# Antibody Fv designs against bacterial acylphosphatase

Target, a bacterial acylphosphatase (residues unprefixed): MAAIIARRFLISGRVQGVFFRWFAKERADSLSLKGWVCNLPDGKVEVWAEGEEDKIRELRSHLQQGPPEAYVTSVQETEEEPRRIYTNFSISHFYR

Starting Fv (heavy chain H: and light chain L:, each numbered sequentially): VH: QVQLVQSGPEVKKPGASVKVSCKASGYTFTNYYMSWVRQAPGQGLEWLGWINPSSGRTNYAQKFQGRVTMTTDTSTSTASMELRSLRSDDTAVYYCARNNYFYSGSGGSGYEGGFAPWGQGTLVTVSS VL: DIQMTQSPVSLSASVGDRVTITCRASQSVDDDLNWYQQKPGRAPKLLIYYAYKLHTGGPSRFSGRGSETEFSLTISSLQPEDFATYYCQQDLSFSLTFGQGTKLEIK

This is the structural model for those sequences.
């Protein structure tokens, strides 16, 4: 079994109101990744993903492309420690 | 000011096709998706699909996949929906409606949502 | 598809009443939930978007609440012109879905 790693992605561009969160969830589910995605108040999308490194790399590629309606200008990736508390990949509500 | 004006009512026989048009005015046509929604007599609202006028990309509800085609003509600001292989249970009022998914990009969450405006509706009657 | 279930299917109320209609999603739709009013023979009209934001020109007696899977529309003081059918609708997923509708009748 490959080790479980965690990554945080910060996605910039025209990425809200274009089904980005749903796109991210579909891709993460197909890769058996755990974590969440949310819209941020500044117009960015944030992703937390835990799983096998090769699957997270595939997810990153999908996030860089985005859904057809999006225009992704950057994807900032940060290494994180797995929290191992997620049972699925969910669309998360942003704190107000 | 912002308007969606649809083509007139249609009467069709089973097995025929129908094309409903929707002319937009008062806004930049390619900035917003267009959805099509129908309502059978006495029934609720049923979403058929959306089209992105800037790219021509579409997404159809599974129930209509293979029977529906949505198109736009950006030179006339017109969206069209064609439904093929008509059946009597396709009798409904068909609406176009603008998706208000517009993000301001001002560093806040000033994004709009929902469907507004709606066209006046087009009655399509399918009877033998 | 994300199923949207409204409750009640119909109700009767008097002018001045406070009325609440609910909408439940089969899975989380975040805040991407809209409410429409439809009067007989008319096209639907957007009332609330993003769960709680009143569409421009909408009466302030209408308010939306909820997030994730549980939502409600409240009319604080029912007026005669509020006789209509109300629909919720999610726009989180590519495949948009409506609730079945709630018919509000004025006694």
């Amino acid at each position: 079994m490959a080790a479980i790693i965690a990554r945080r992605f910060l996605i910039s561009g025209r990425v809200q109101g274009v089904f980005f969160r749903w796109f991210a969830k579909e891709r993460a589910d197909s890769l058996s990744l755990k974590g969440w995605v949310c819209n941020l108040p500044d117009g960015k999308v944030e992703v937390w993903a835990e799983g096998e490194e090769d699957k997270i790399r595939e997810l990153r590629s999908h996030l860089q492309q985005g859904p057809p309606e999006a225009y992704v200008t950057s994807v900032q990736e940060t290494e994180e420690e797995p929290r191992r508390i997620y049972t699925n990949f969910s669309i998360s509500h942003f704190y107000r | 000011q912002v308007q969606l004006v649809q083509s007139g009512p249609e009467v069709k026989k089973p097995g025929a096709s129908v094309k409903v048009s929707c002319k937009a005015s008062g806004y930049t046509f390619t900035n917003y998706y267009m959805s099509w929604v129908r309502q059978a007599p006495g029934q609720g609202l049923e979403w058929l699909g959306w089209i992105n006028p800037s790219s021509g990309r579409t997404n159809y509800a599974q129930k209509f996949q293979g029977r529906v085609t949505m198109t736009t003509d950006t030179s006339t600001s017109t969206a069209s929906m064609e439904l093929r292989s008509l059946r009597s249970d396709d009798t409904a009022v068909y609406y176009c409606a603008r998706n208000n998914y517009f993000y301001s990009g001002s560093g806040g969450s000033g994004y709009e949502g929902g469907f507004a405006p709606w066209g006046q509706g087009t009655l399509v009657t399918v009877s033998s | 598809d994300i199923q949207m279930t409204q409750s009640p299917v119909s109700l009767s109320a008097s002018v001045g009443d406070r009325v609440t209609i609910t909408c439940r999603a089969s899975q989380s739709v975040d805040d991407d939930l809209n409410w429409y009013q439809q009067k007989p023979g008319r096209a639907p009209k957007l009332l609330i978007y993003y769960a709680y934001k009143l569409h421009t020109g909408g009466p302030s007696r209408f308010s939306g609440r909820g997030s994730e899977t549980e939502f409600s529309l409240t009319i604080s003081s029912l007026q005669p012109e509020d006789f209509a059918t109300y629909y919720c609708q999610q726009d989180l997923s590519f495949s948009l879905t409506f609730g079945q509708g709630t018919k509000l009748e004025i006694k």

All structures were computed, and the binding effects estimated from them have not been tested by experiment.

1. H:Y103→A / H:S109→T / L:F94→S ranked level with the starting Fv, which remained the template. The mutations removed aromatic rings from CDR-H3 and CDR-L3 and added a methyl group at H:109. Neither Fv could be placed reliably on the target, so there were no contacts to compare.

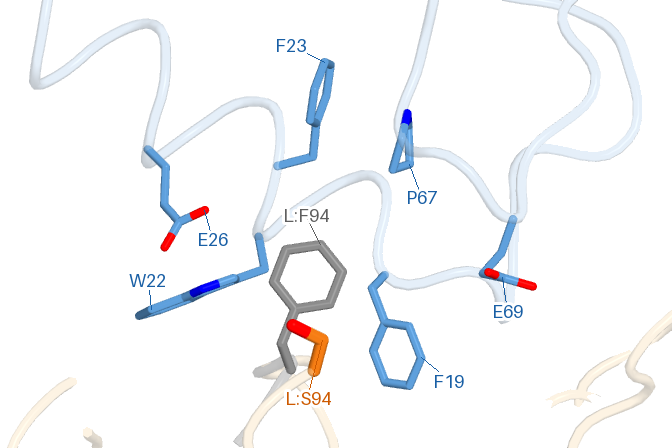
L:F94→S near target F19, W22 and E69, with the old side chain in gray, the new one in orange and target residues in blue. These views use one predicted model apiece and draw its polar contacts as dashes; some don't hold up in repeat predictions, and the text doesn't count them.

2. H:Y33→L / L:D30→Y / L:L92→W scored below the template and was dropped. CDR-H1 lost an aromatic ring, CDR-L1 traded a negative charge for one, and CDR-L3 gained a bulky indole. The binding mode was still uncertain, leaving the decline without a structural explanation.

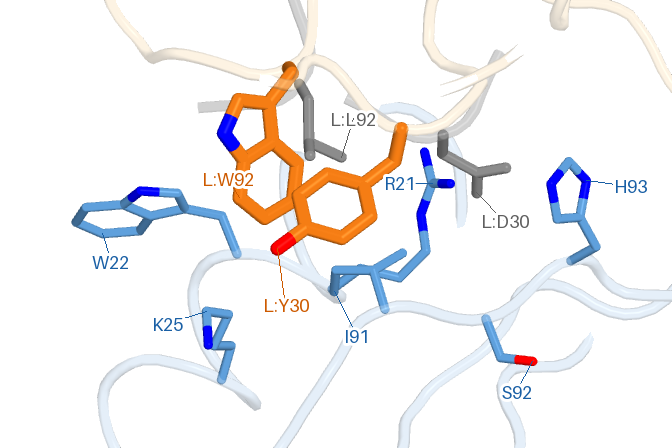
L:L92→W / L:D30→Y with target R21, W22, I91 and H93.

3. H:Y101→R / H:Y111→I was a better predicted binder and became the template. With these two CDR-H3 tyrosines replaced, the Fv took a well-defined position on the target. The new side chains did not explain the gain: H:R101 lay near the like-charged target R21, normally an unfavorable arrangement, and H:I111 made no consistent contact.

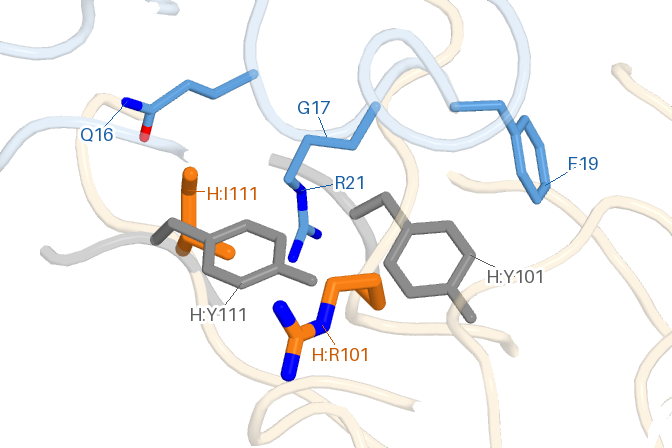
H:Y101→R / H:Y111→I with target G17, F19 and R21.

4. L:S28→G / L:D30→R ranked far worse and was discarded. In the template's CDR-L1, L:S28 hydrogen-bonded to the backbone of target I91, while L:D30 formed a salt bridge with R21, rested against I91 and hydrogen-bonded to H93. The mutant had no dependable binding mode. Arginine facing R21 probably turned attraction into repulsion, though losing the serine may also have mattered.

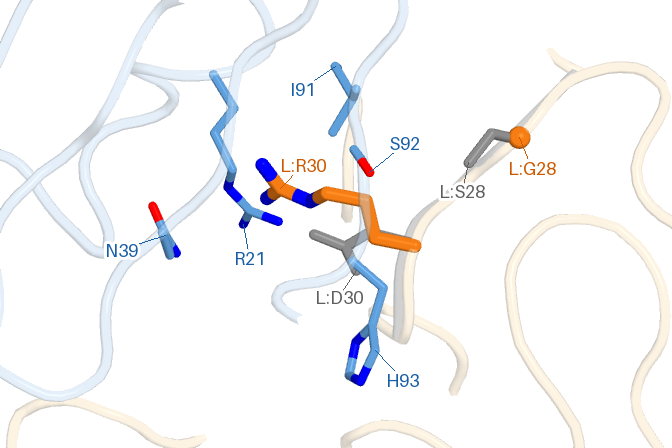
L:S28→G / L:D30→R laid onto the template's pose, near target R21, I91 and H93.

5. With H:S109→N / L:F94→P, predicted affinity was far higher, and this design became the template. H:109 had no stable contact before or after, and L:P94 packed against target F19 and W22 as the phenylalanine had. Elsewhere, H:W50 gained packing with E69, while L:D30 lost its packing with H93 and L:L92 with W22. Proline may have stiffened CDR-L3 in a shape suited to the two rings, but its effect was not isolated.

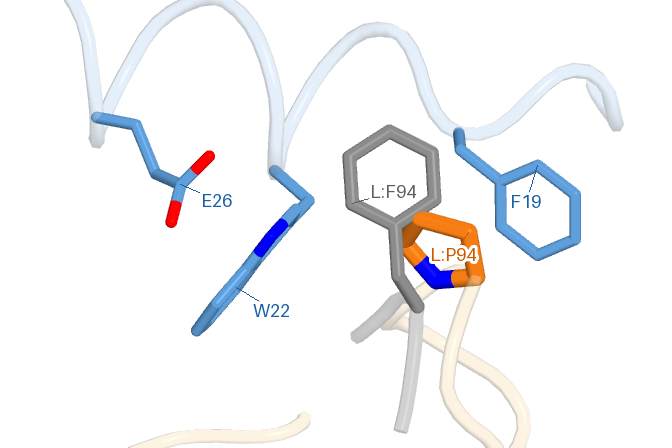
L:F94→P beside target F19, W22 and E26.

6. H:F102→Y / H:Y103→A scored about the same as the template, which was kept. H:F102 had grazed target G17, and its replacement grazed R14 instead. Alanine at H:103 gave up a faint contact with R14. Both rings apparently sat at the margin of this interface, where little was at stake.

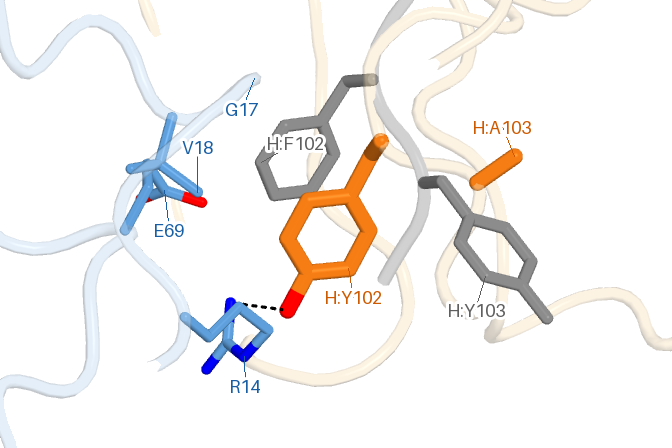
H:F102→Y / H:Y103→A with target R14 and G17.

7. H:W50→N / H:F102→Y / L:L92→R was a far poorer predicted binder and was not retained. H:W50 in CDR-H2 had lain against target F19 and E69, and L:L92 against R21 and I91; the mutant could not be positioned with confidence. Losing the broad indole surface and bringing a positive charge toward R21 were both plausible causes, more so than the tyrosine already tolerated in design 6.

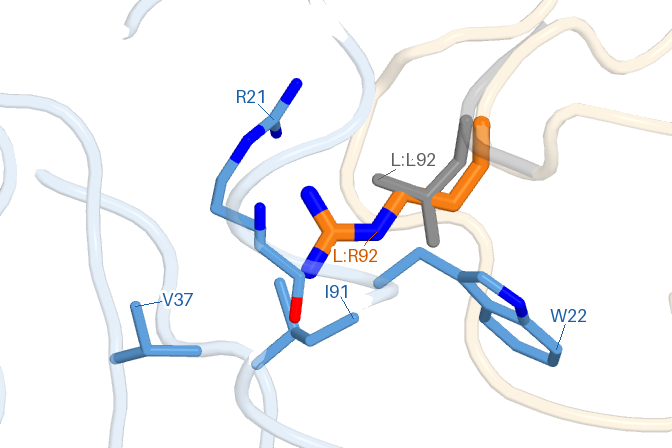
L:L92→R laid onto the template's pose, near target R21, W22 and I91.

8. L:D30→G / L:P94→G scored far below the template and was set aside. L:G30 only brushed target I91, without the salt bridge to R21 or hydrogen bond to H93. At L:94, packing against F19 and W22 dwindled to a light touch on F19. New contacts of H:Y33 with F19 and L:L92 with W22 evidently did not compensate, and the glycines may also have loosened both loops.

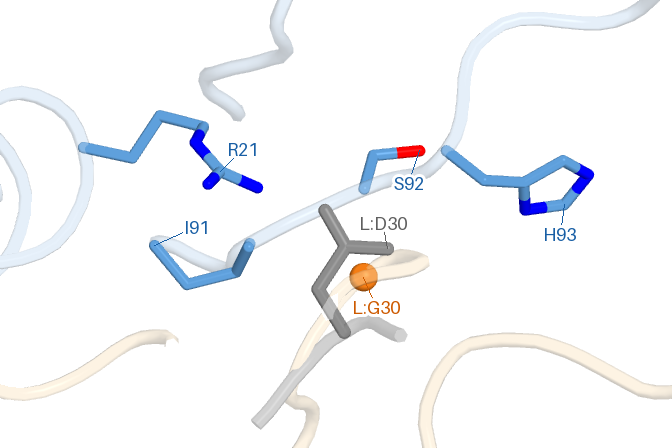
L:D30→G beside target R21, I91 and H93.

9. H:R101→I / L:D31→F / L:D91→G left predicted affinity essentially unchanged, and the template stood. H:I101 removed the like charge near target R21 and packed against G17, while L:F31 replaced a hydrogen bond to H93 with packing. L:91 stayed in marginal contact with F19, which gained packing from H:Y33. The gains and losses may have cancelled, or each may have been small.

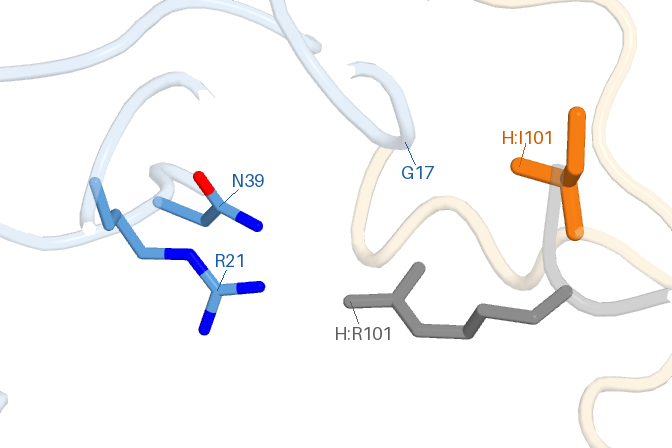
H:R101→I with target G17, R21 and N39.

10. H:F102→Y / H:I111→Y / L:L96→F ranked better and was carried forward as the template. L:F96 in CDR-L3 packed against target F19, where leucine had made no lasting contact. H:Y102, like the phenylalanine before it, only skimmed G17, as did the restored H:Y111, and L:D31 lost its hydrogen bond to H93. The extra aromatic packing was the likeliest source of the gain, although the three mutations were not separated.

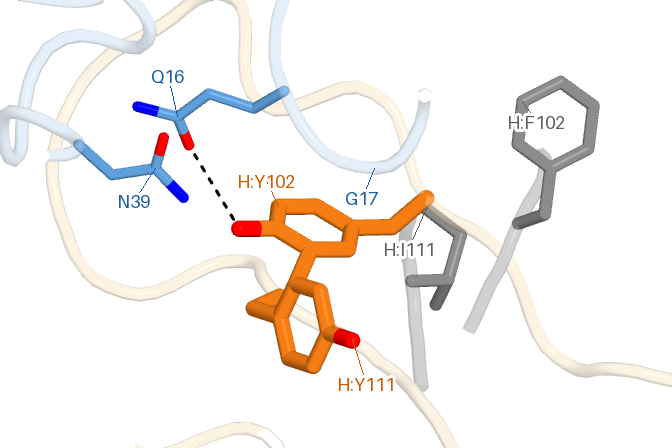
H:F102→Y / H:I111→Y near target Q16, G17 and N39, with the earlier binder laid onto this design's pose.

11. Predicted affinity was far lower for L:D30→W / L:D32→E / L:P94→V, so the template was kept. Both aspartates had formed salt bridges with target R21, and the proline had met F19 and W22. No reliable complex emerged for the mutant. Tryptophan removed one charge and added bulk, while the longer glutamate may have misplaced the other charge; the loss of proline could have added to the damage.

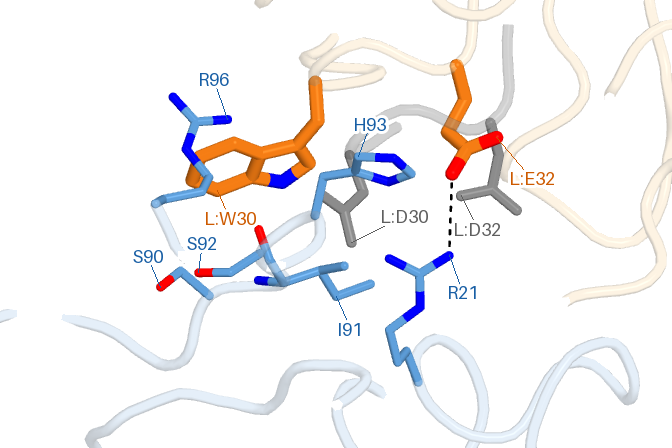
L:D30→W / L:D32→E with target R21, I91 and H93.

12. H:W50→L / H:R57→H / L:L92→I ranked far worse and was dropped. H:R57 had packed against target P68 and formed a salt bridge with E69, which the shorter, mostly neutral histidine would be unlikely to preserve. The other mutations shrank the side chain facing F19 and E69 and shifted the branching of the one facing R21 and I91. The mutant's placement was too uncertain to show which contacts survived.

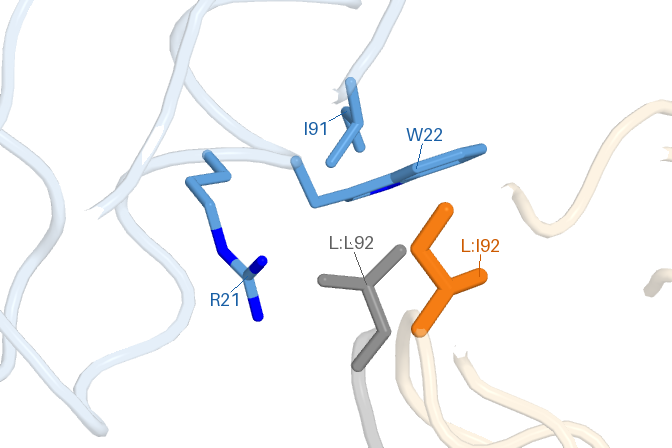
L:L92→I beside target R21, W22 and I91.

13. H:R101→K / L:D31→T / L:F96→A was a poorer predicted binder and was not adopted. In this template H:R101 packed against target G17, whereas lysine sat close to the positive R21. L:T31 made fuller contact with H93 than the aspartate had, but L:A96 no longer reached F19. The decline was consistent with a useful role for the L:F96 ring, though charge repulsion may have contributed.

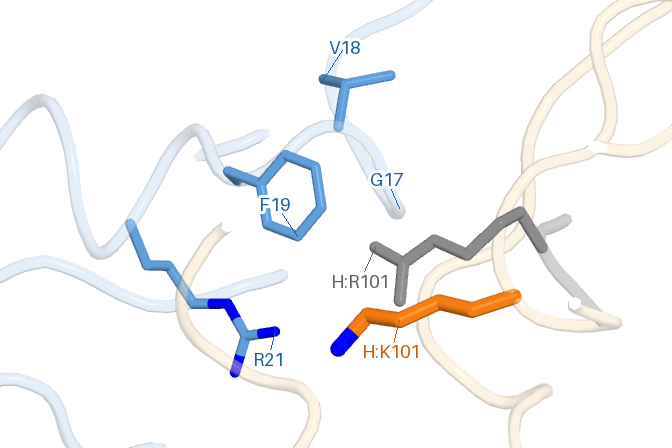
H:R101→K with target G17, F19 and R21.

14. H:S104→R / L:P94→V / L:F96→A scored far below the template, which stayed in place. H:R104 gained only a glancing contact with target Q16. L:V94 kept the packing with F19 but lost W22, and L:A96 again lost F19. The steeper fall than in design 13 suggested that valine was a poor substitute for proline, although the accompanying mutations also differed.

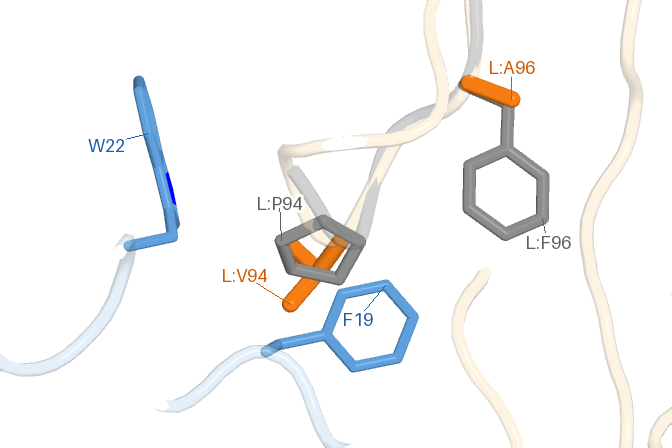
L:P94→V / L:F96→A beside target F19 and W22.

15. H:Y33→P / H:G107→S / L:D91→N ranked worse and was discarded. H:Y33 in CDR-H1 had both hydrogen-bonded to and packed against target E69, and proline did neither. H:107 still lacked a stable contact and L:91 still only grazed F19, so the loss of the tyrosine, perhaps with some loop distortion, was the most likely cause.

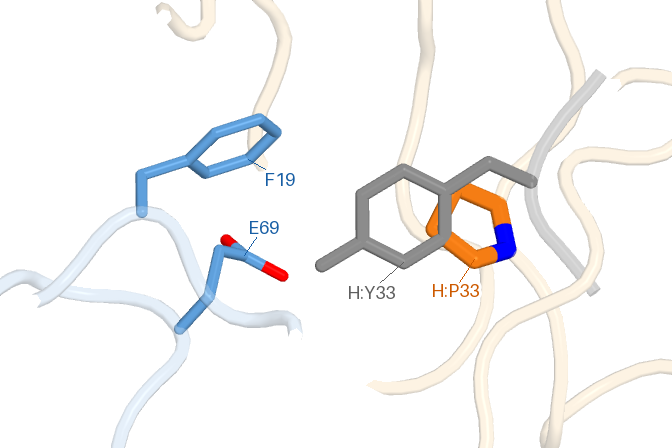
H:Y33→P with target F19 and E69.

Design 10 was the best overall and a far better predicted binder than the starting Fv, with a confidently modelled interface. Its net mutations were H:Y101→R / H:F102→Y / H:S109→N / L:F94→P / L:L96→F, since H:111 had returned to tyrosine.

Final Fv: VH: QVQLVQSGPEVKKPGASVKVSCKASGYTFTNYYMSWVRQAPGQGLEWLGWINPSSGRTNYAQKFQGRVTMTTDTSTSTASMELRSLRSDDTAVYYCARNNRYYSGSGGNGYEGGFAPWGQGTLVTVSS VL: DIQMTQSPVSLSASVGDRVTITCRASQSVDDDLNWYQQKPGRAPKLLIYYAYKLHTGGPSRFSGRGSETEFSLTISSLQPEDFATYYCQQDLSPSFTFGQGTKLEIK

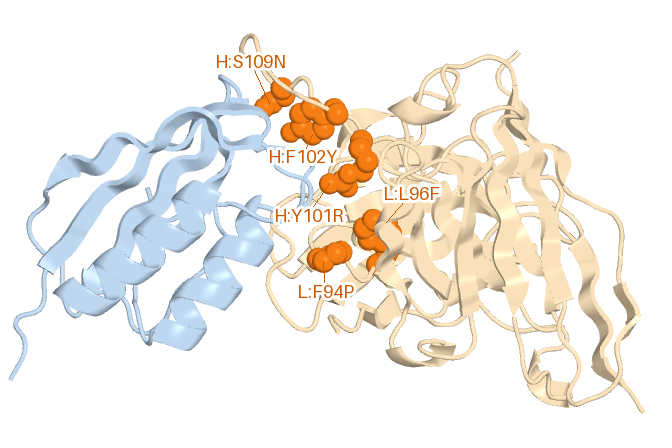
The final complex, with the target in pale blue, the binder in pale orange and side chains that differ from the start as orange spheres.

The predictions favored a binder that engaged three parts of the target, though individual roles were inferred from grouped mutations. The aromatic pair F19 and W22 suited ring-shaped, nonpolar partners: proline at L:94 against both, and phenylalanine at L:96 and tryptophan at H:50 against F19. L:I2, L:Q27 and L:S93 added packing around W22.

Target R21 suited short acidic side chains at L:30 and L:32, with leucine at L:92 spanning R21 and I91. Nearby, L:S28, L:E68 and L:D30 hydrogen-bonded to the I91 backbone, S92 and H93 respectively, and framework residues L:S67 and L:E68 lay against target F94. Target E69 suited a positive charge and hydrogen-bond donors, supplied by H:R57, H:Y33 and H:N52.

The predictions disfavored designs that put glycine, arginine or an aromatic at L:30, replaced L:P94 with glycine or valine, changed L:L92 or H:R57, or removed the rings of H:Y33, H:W50 or L:F96. They were more tolerant of changes at H:101 to H:103, L:31 and L:91.